Interviewer: A leucine on one of the target's helices lies between two loops of this nanobody. The target is a DUF4440 domain-containing protein from Ancylostoma, with the sequence MSSCEEAKSILKPIFDQYSKELEEQQFEKVGPYYEPDAVLVHIGKKGTYGREAIMKEFVEFDKLMGKSTTKVSNERYQMAGDYIILSADYGTTTEKMGTIKGKFTQVWRKTNNKYMILHDEFSF

The starting nanobody, numbered sequentially along its chain, is QVQLQESGGGLVQAGGSLRLSCVASGRTSSSNAMVWFRQAPGKERKFVAAIYGYIEIYAESVKGRFTISRDNAKNTVHLQMNSLKPEDTAVYYCHSFNTETDEEYWGKGTQVTVSS

Predicted structure:
């Protein structure tokens, strides 16, 4: 099994659950996927430091966009020791602002047999 | 308590330009997203563009042709519409949404008509 196949087999179930909870607007369940010191980067625009600030940003985006459905495509998984890097394209159909398309890259780190997001960057 | 007034609509030939303005009266804050929607006859109201802080969002059909901007000193939002097409014909509405209070307000609209 290639390291890319292994990375996907490990992370995809976790990412799918995280994505489902985010789409269902269950932000109290989404927060624990982020490390306490995680960073959210809107590429070229803004960096947000820390789990609590990231979750506030997600709540604000949710209010602006309304209920949204996201499709992910062209996923690329890479493994580097205890890290899994996921890059993909996304399209989000929003209730209030039409469809937003972009790219994201997430770095998940395994600590105590649990993968959590350390770095989350996106553009659109 | 916030009133929105659009202006700048009119009749223009395809390929032309118009600049819409939306003036907010009453108290607004930096937590207000300002949004343009449009509604063609017999159609649902559709999103055009939004500005919230540093964030600008455009509908795919207007990207590269329309630019949203904000003048906080004048409580005014603009929509610069270039390379206009007949399918841009609609009533354009200004909308304000406050992310802290969930308050929202709508303007009465301004007509844009693009002739071929």
């Amino acid at each position: 099994m290639s390291s890319c196949e292994e990375a996907k087999s490990i992370l995809k179930p976790i990412f799918d659950q995280y994505s489902k909870e985010l789409e269902e607007q269950q932000f109290e369940k989404v927060g624990p996927y982020y490390e306490p010191d995680a960073v959210l980067v809107h590429i070229g625009k803004k960096g947000t430091y820390g789990r609590e600030a990231i979750m506030k940003e997600f709540v604000e985006f949710d209010k602006l966009m309304g209920k949204s459905t996201t499709k992910v495509s062209n996923e690329r998984y890479q493994m580097a020791g205890d890290y899994i890097i996921l890059s993909a394209d996304y399209g989000t159909t929003t209730e209030k602002m039409g469809t937003i398309k972009g790219k994201f890259t997430q770095v998940w780190r395994k600590t105590n047999n649990k993968y959590m997001i350390l770095h989350d960057e996106f553009s659109f | 308590q916030v009133q929105l007034q659009e202006s700048g609509g009119g009749l223009v030939q395809a390929g032309g330009s118009l600049r819409l303005s939306c003036v907010a009266s009453g108290r607004t804050s930096s937590s207000n997203a300002m949004v343009w929607f449009r509604q063609a006859p017999g159609k649902e109201r559709k999103f055009v563009a939004a500005i919230y802080g540093y964030i600008e969002i455009y509908a795919e059909s207007v990207k590269g042709r329309f630019t949203i901007s904000r003048d906080n000193a004048k409580n005014t939002v603009h929509l610069q519409m270039n390379s206009l097409k007949p399918e841009d014909t609609a009533v354009y509405y200004c909308h304000s949404f406050n992310t802290e209070t969930d308050e929202e307000y709508w303007g009465k609209g301004t007509q844009v008509t693009v002739s071929s």

How do they meet?

Designer: All structures and binding effects here come from prediction, not from experiments. That leucine, L64, touches the binder's Y52 in CDR2 and T99 in CDR3. CDR2 also reaches the target's H42, F61, I100 and F124, while CDR3 meets its K63.

Interviewer: What does I57K/D102N do, in CDR2 and CDR3?

Designer: It is far less likely to bind, by the model, with no reliable pose. I57 lay against the target's M65, I100 and F124, and D102 paired with its K63. Adding charge to a greasy patch or removing a salt bridge could each be responsible.

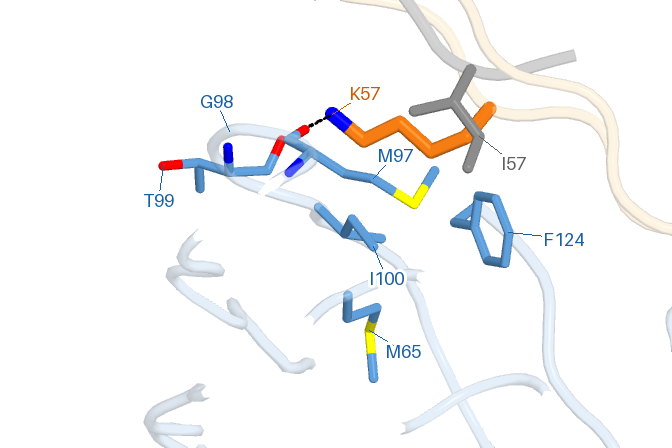
I57K near the target's M65, I100 and F124, with the old side chain gray, the new orange and target residues blue. Here and below, any dashes link polar atoms that lie close in one sampled model; some don't hold up in repeat predictions, and the text doesn't count them.

Interviewer: And I55L/D102W, in the same loops?

Designer: A much weaker binder is expected, and its placement is uncertain. I55 touched the target's F61 and F124. Leucine keeps that hydrophobic character, whereas tryptophan cannot replace the salt bridge to K63, so I suspect D102W.

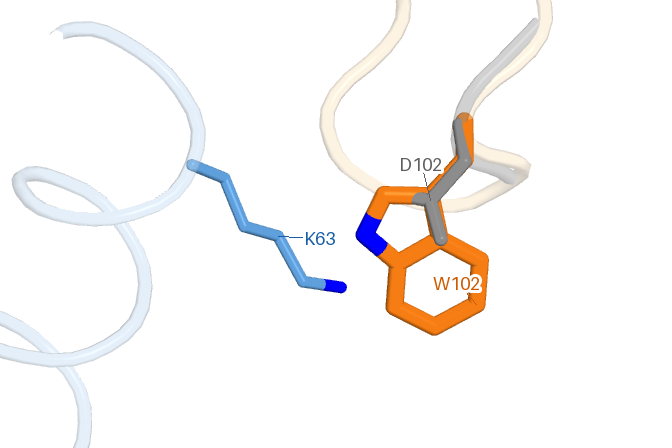
D102W laid onto the earlier pose, beside the target's K63.

Interviewer: What about F97E in CDR3?

Designer: The model makes binding far less likely and finds no convincing pose. The binder's ring rested on the target's K63. Glutamate might seem to suit a lysine, but this position probably needs nonpolar surface.

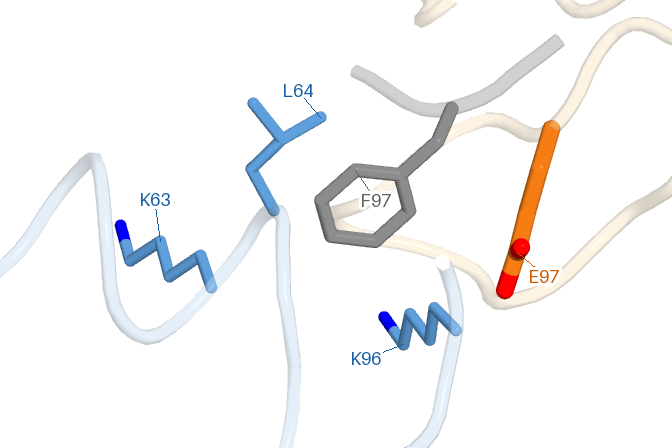
F97E with the target's K63, L64 and K96.

Interviewer: How does Y52F/I55L fare in CDR2?

Designer: Predicted binding is about unchanged. F52 still covers the target's L64 and adds E60, while L55 keeps F61 and F124. That tolerance strengthens the suspicion against D102W. The starting sequence remains the working design.

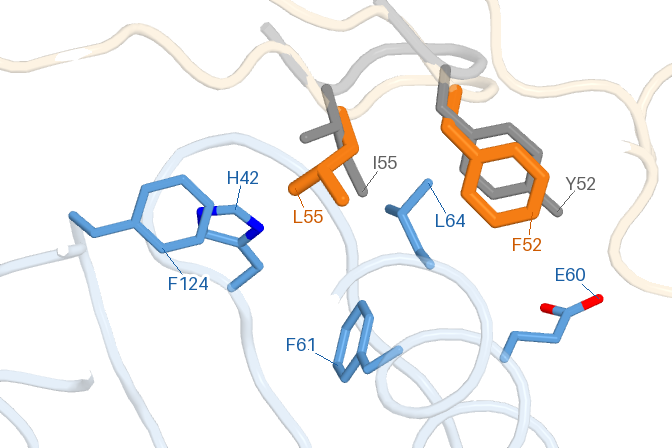
Y52F/I55L among the target's E60, F61, L64 and F124.

Interviewer: And Y52L?

Designer: It is expected to be a weaker binder. Leucine still reaches the target's L64, but the binder's T99 loses its contact there. A flat ring may organize this junction better.

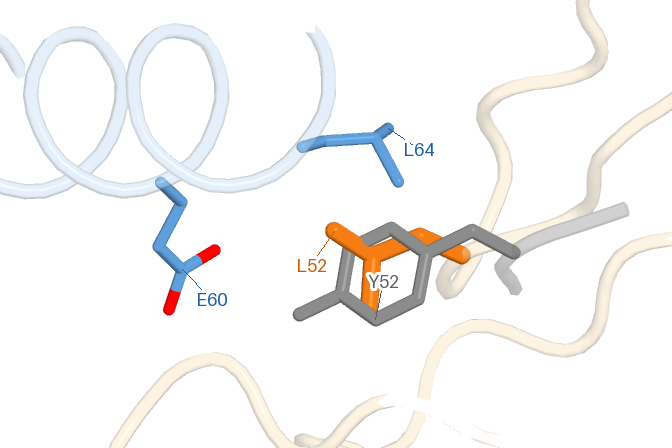
Y52L beside the target's E60 and L64.

Interviewer: What happens with F97W?

Designer: Binding becomes much less likely, by the model, and no dependable pose emerges. Tryptophan is aromatic too, but may be too bulky for phenylalanine's place against the target's K63.

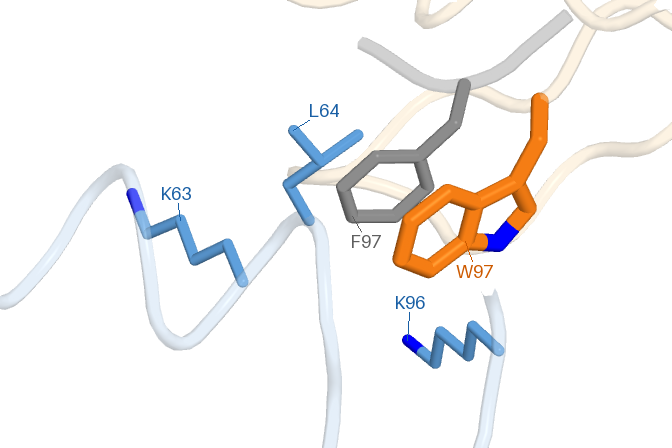
F97W near the target's K63, L64 and K96.

Interviewer: What of A50L/I57V in CDR2?

Designer: It is about as likely to bind, by the model. Position 50 trades the target's M97 for L64, while V57 picks up M97, loses M65 and keeps I100 and F124. The hydrophobic contacts seem merely redistributed, and neither mutation is kept.

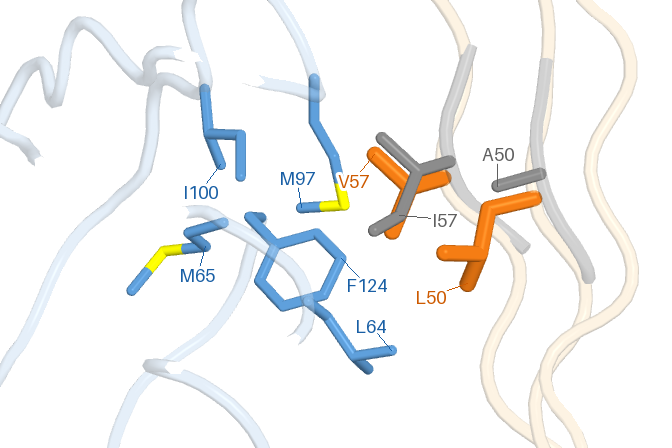
A50L/I57V with the target's L64, M97, I100 and F124.

Interviewer: And G53K/Y58F, also in CDR2?

Designer: This is expected to be a stronger binder, and becomes the working design. G53 had no steady contact, whereas K53 forms a salt bridge with the target's E60. Position 58 makes no lasting contact either way. The binder's Y54 gains a hydrogen bond to the target's E57, though its T99 loses one to K63. The new charge pair is a plausible cause, but neither mutation appears alone.

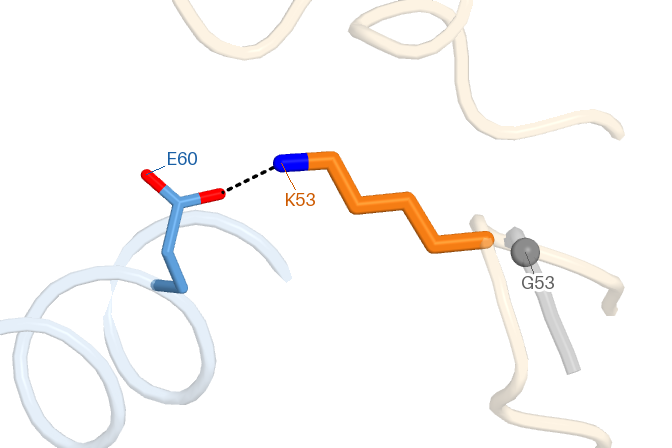
G53K beside the target's E60.

Interviewer: From there, what does T99K do in CDR3?

Designer: The prediction is a far weaker binder, without a settled pose. The threonine sat against the target's K63, so a long, positive side chain may bring both crowding and repulsion.

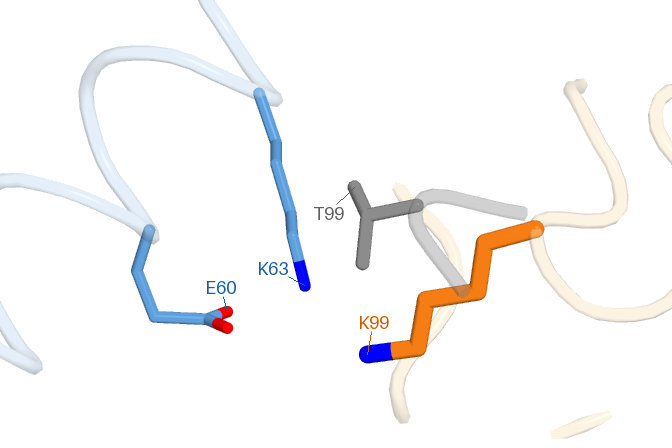
T99K laid onto the earlier pose, near the target's E60 and K63.

Interviewer: How about F97G?

Designer: That design is much less likely to bind, and the model cannot place it reliably. In the working design, the ring covers the target's L64, K96 and M97. Glycine removes that surface and may loosen the loop.

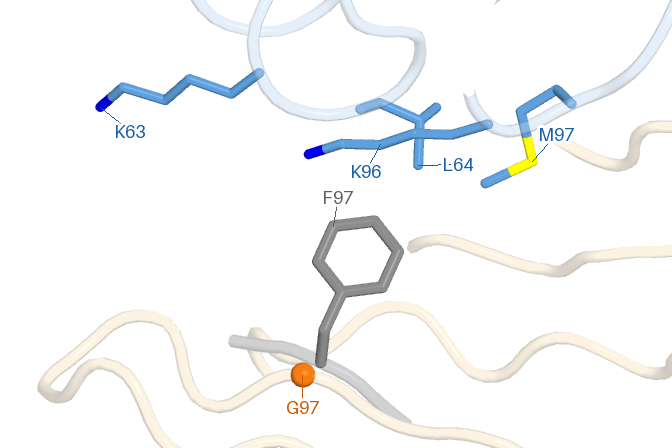
F97G laid onto the earlier pose, with the target's K63, L64, K96 and M97.

Interviewer: And A33G/Y52V, spanning CDR1 and CDR2?

Designer: Expect a much weaker binder, with no trustworthy pose. A33 grazed the target's L64, while Y52 covered it and hydrogen-bonded to E60. Both mutations remove material around that leucine, so their effects cannot be separated.

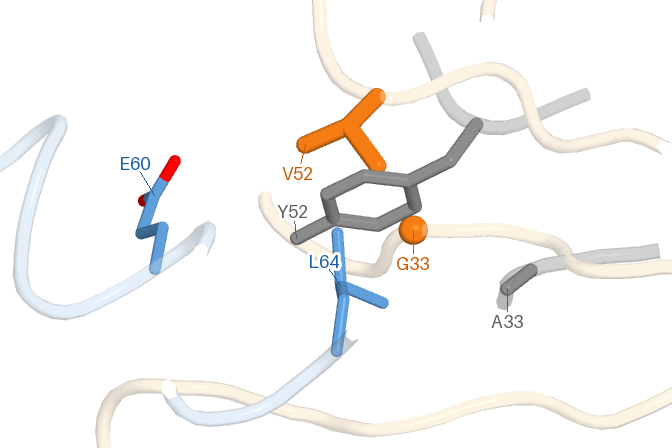
A33G/Y52V near the target's E60 and L64.

Interviewer: What does Y54T change in CDR2?

Designer: Predicted binding stays level, so it is not kept. Tyrosine hydrogen-bonded to the target's H42 and E57 and lay along K45 and K46. Threonine only brushes those lysines, while the binder's T99 regains its backbone hydrogen bond to K63. The ring appears dispensable despite its contacts.

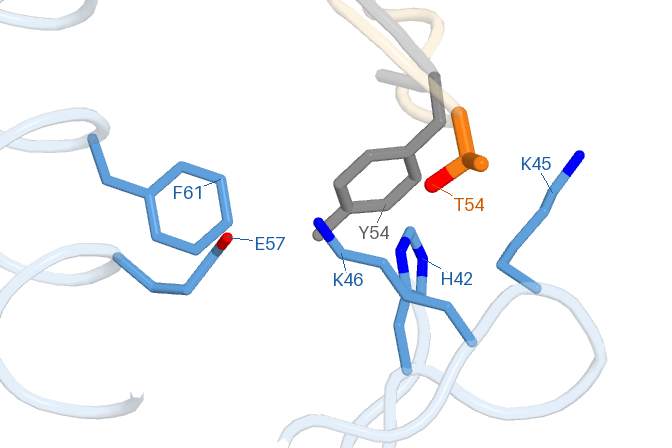
Y54T with the target's H42, K45, K46 and E57.

Interviewer: What about T99D?

Designer: By the model, it is far less likely to bind, and the pose is unresolved. Opposite charge does not compensate for losing threonine's packing against the target's K63, so shape may matter more here.

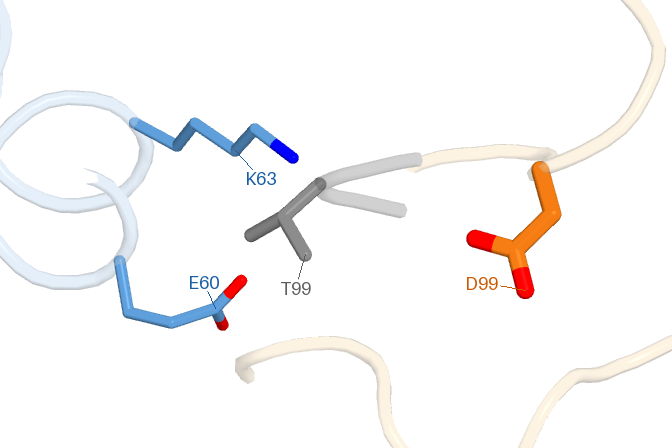
T99D laid onto the earlier pose, beside the target's E60 and K63.

Interviewer: And T99S?

Designer: It is expected to be a far weaker binder. Serine makes a backbone hydrogen bond to the target's K63, and the binder's D102 gains a salt bridge there, but Y54 loses its hydrogen bonds and I55 leaves L64. Threonine's methyl may help seat the loop, though the contacts hardly explain so large a drop.

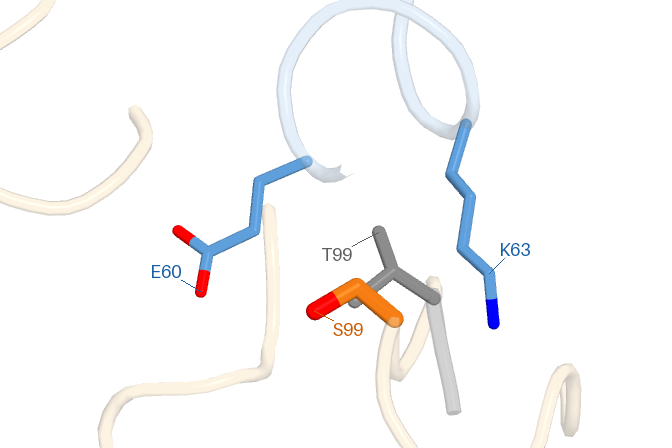
T99S near the target's E60 and K63.

Interviewer: How does Y54D fare?

Designer: The model finds it more likely to bind, making it the working design. Aspartate gives up tyrosine's hydrogen bonds and only skims the target's K45, while the binder's Y52 gains F61 and I55 gains H42. Since threonine brought no gain, negative charge near K45 and K46 may help, although no salt bridge appears.

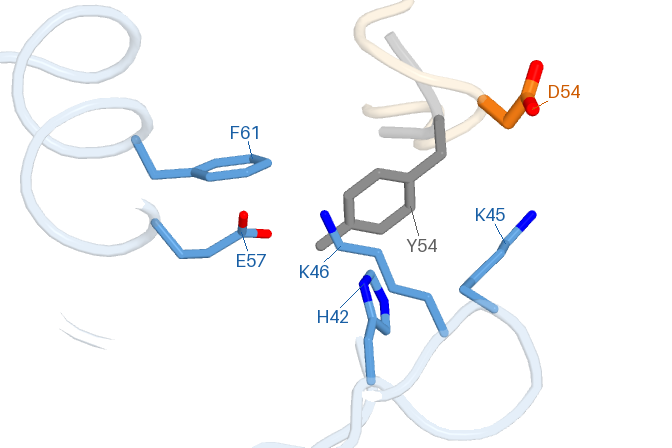
Y54D with the target's H42, K45, K46 and E57.

Interviewer: What follows from F97T/D102W in CDR3?

Designer: A much weaker binder is predicted, lacking any clear pose. It removes both the ring on the target's K63 and L64 and the salt bridge to K63. Either loss could suffice.

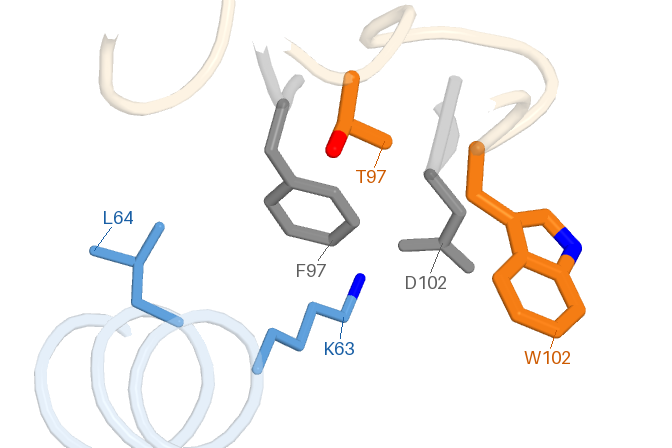
F97T/D102W laid onto the earlier pose, near the target's K63 and L64.

Interviewer: And D54Y/T99I?

Designer: Binding is about equally likely, by the model, so the working design stands. Tyrosine returns to the target's H42, K45 and K46. Isoleucine rests against K63 and L64, without threonine's backbone hydrogen bond. Branched like threonine, it seems to fit, and may offset the loss of aspartate.

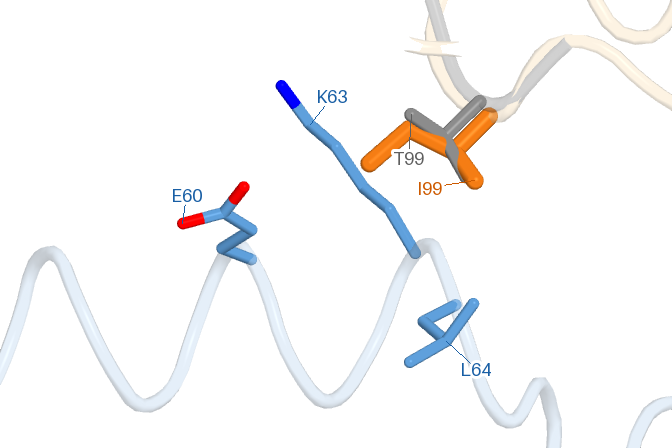
T99I with the old binder laid onto the new pose, near the target's E60, K63 and L64.

Interviewer: What does Y52S do?

Designer: Binding is far less likely, by the model. Serine still touches the target's L64 but loses F61 and the hydrogen bond to E60, and the binder's F97 slips off L64. A hydroxyl apparently cannot stand in for the ring.

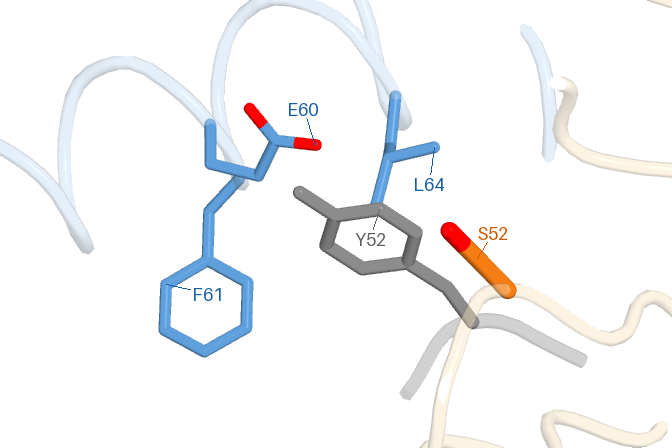
Y52S beside the target's E60, F61 and L64.

Interviewer: And Y52F alone?

Designer: It is expected to bind about as well, and is not kept. Phenylalanine loses the hydrogen bond but lies against the target's E60, F61 and L64, suggesting that the ring matters more than the hydroxyl.

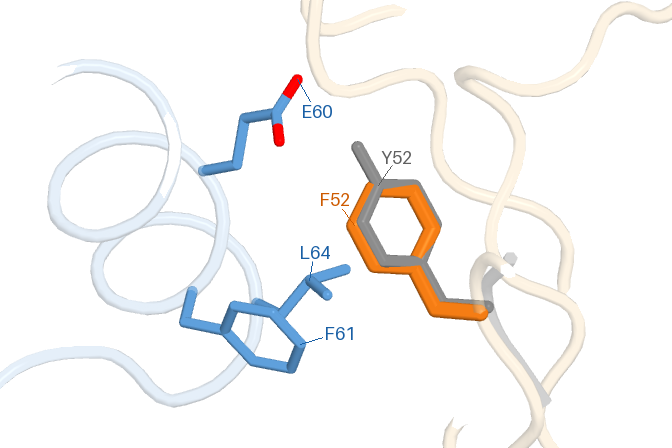
Y52F with the target's E60, F61 and L64.

Interviewer: Which design comes out best overall?

Designer: G53K/Y54D/Y58F, expected to be a stronger binder than the start, with a confidently modelled interface. Its sequence is QVQLQESGGGLVQAGGSLRLSCVASGRTSSSNAMVWFRQAPGKERKFVAAIYKDIEIFAESVKGRFTISRDNAKNTVHLQMNSLKPEDTAVYYCHSFNTETDEEYWGKGTQVTVSS

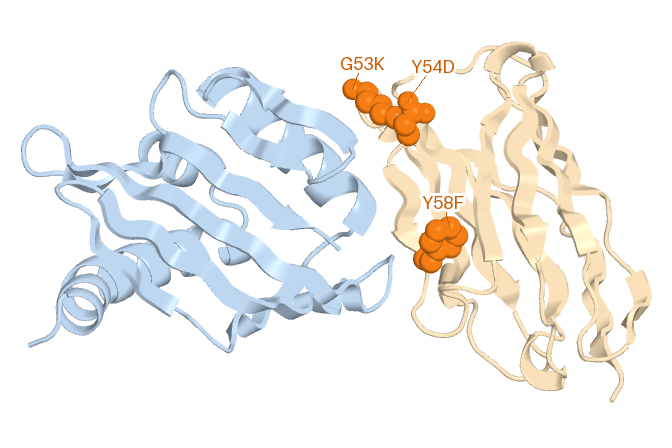
The final complex, with the target pale blue, the binder pale orange and side chains differing from the start as orange spheres.

Interviewer: What does this target want from a binder?

Designer: The predictions favor nonpolar cover around its L64, from an aromatic ring at binder position 52, phenylalanine at 97, and threonine or isoleucine at 99. Hydrophobic side chains at binder positions 47, 50, 55 and 57 meet the target's M97, F61, I100 and F124.

Around that core, they favor complementary charges: the binder's D54 near the target's K45 and, though neither is changed alone, K53 facing E60 and D102 facing K63. They disfavor losing the ring at 52, replacing F97 even with tryptophan, and putting serine or a charge at 99.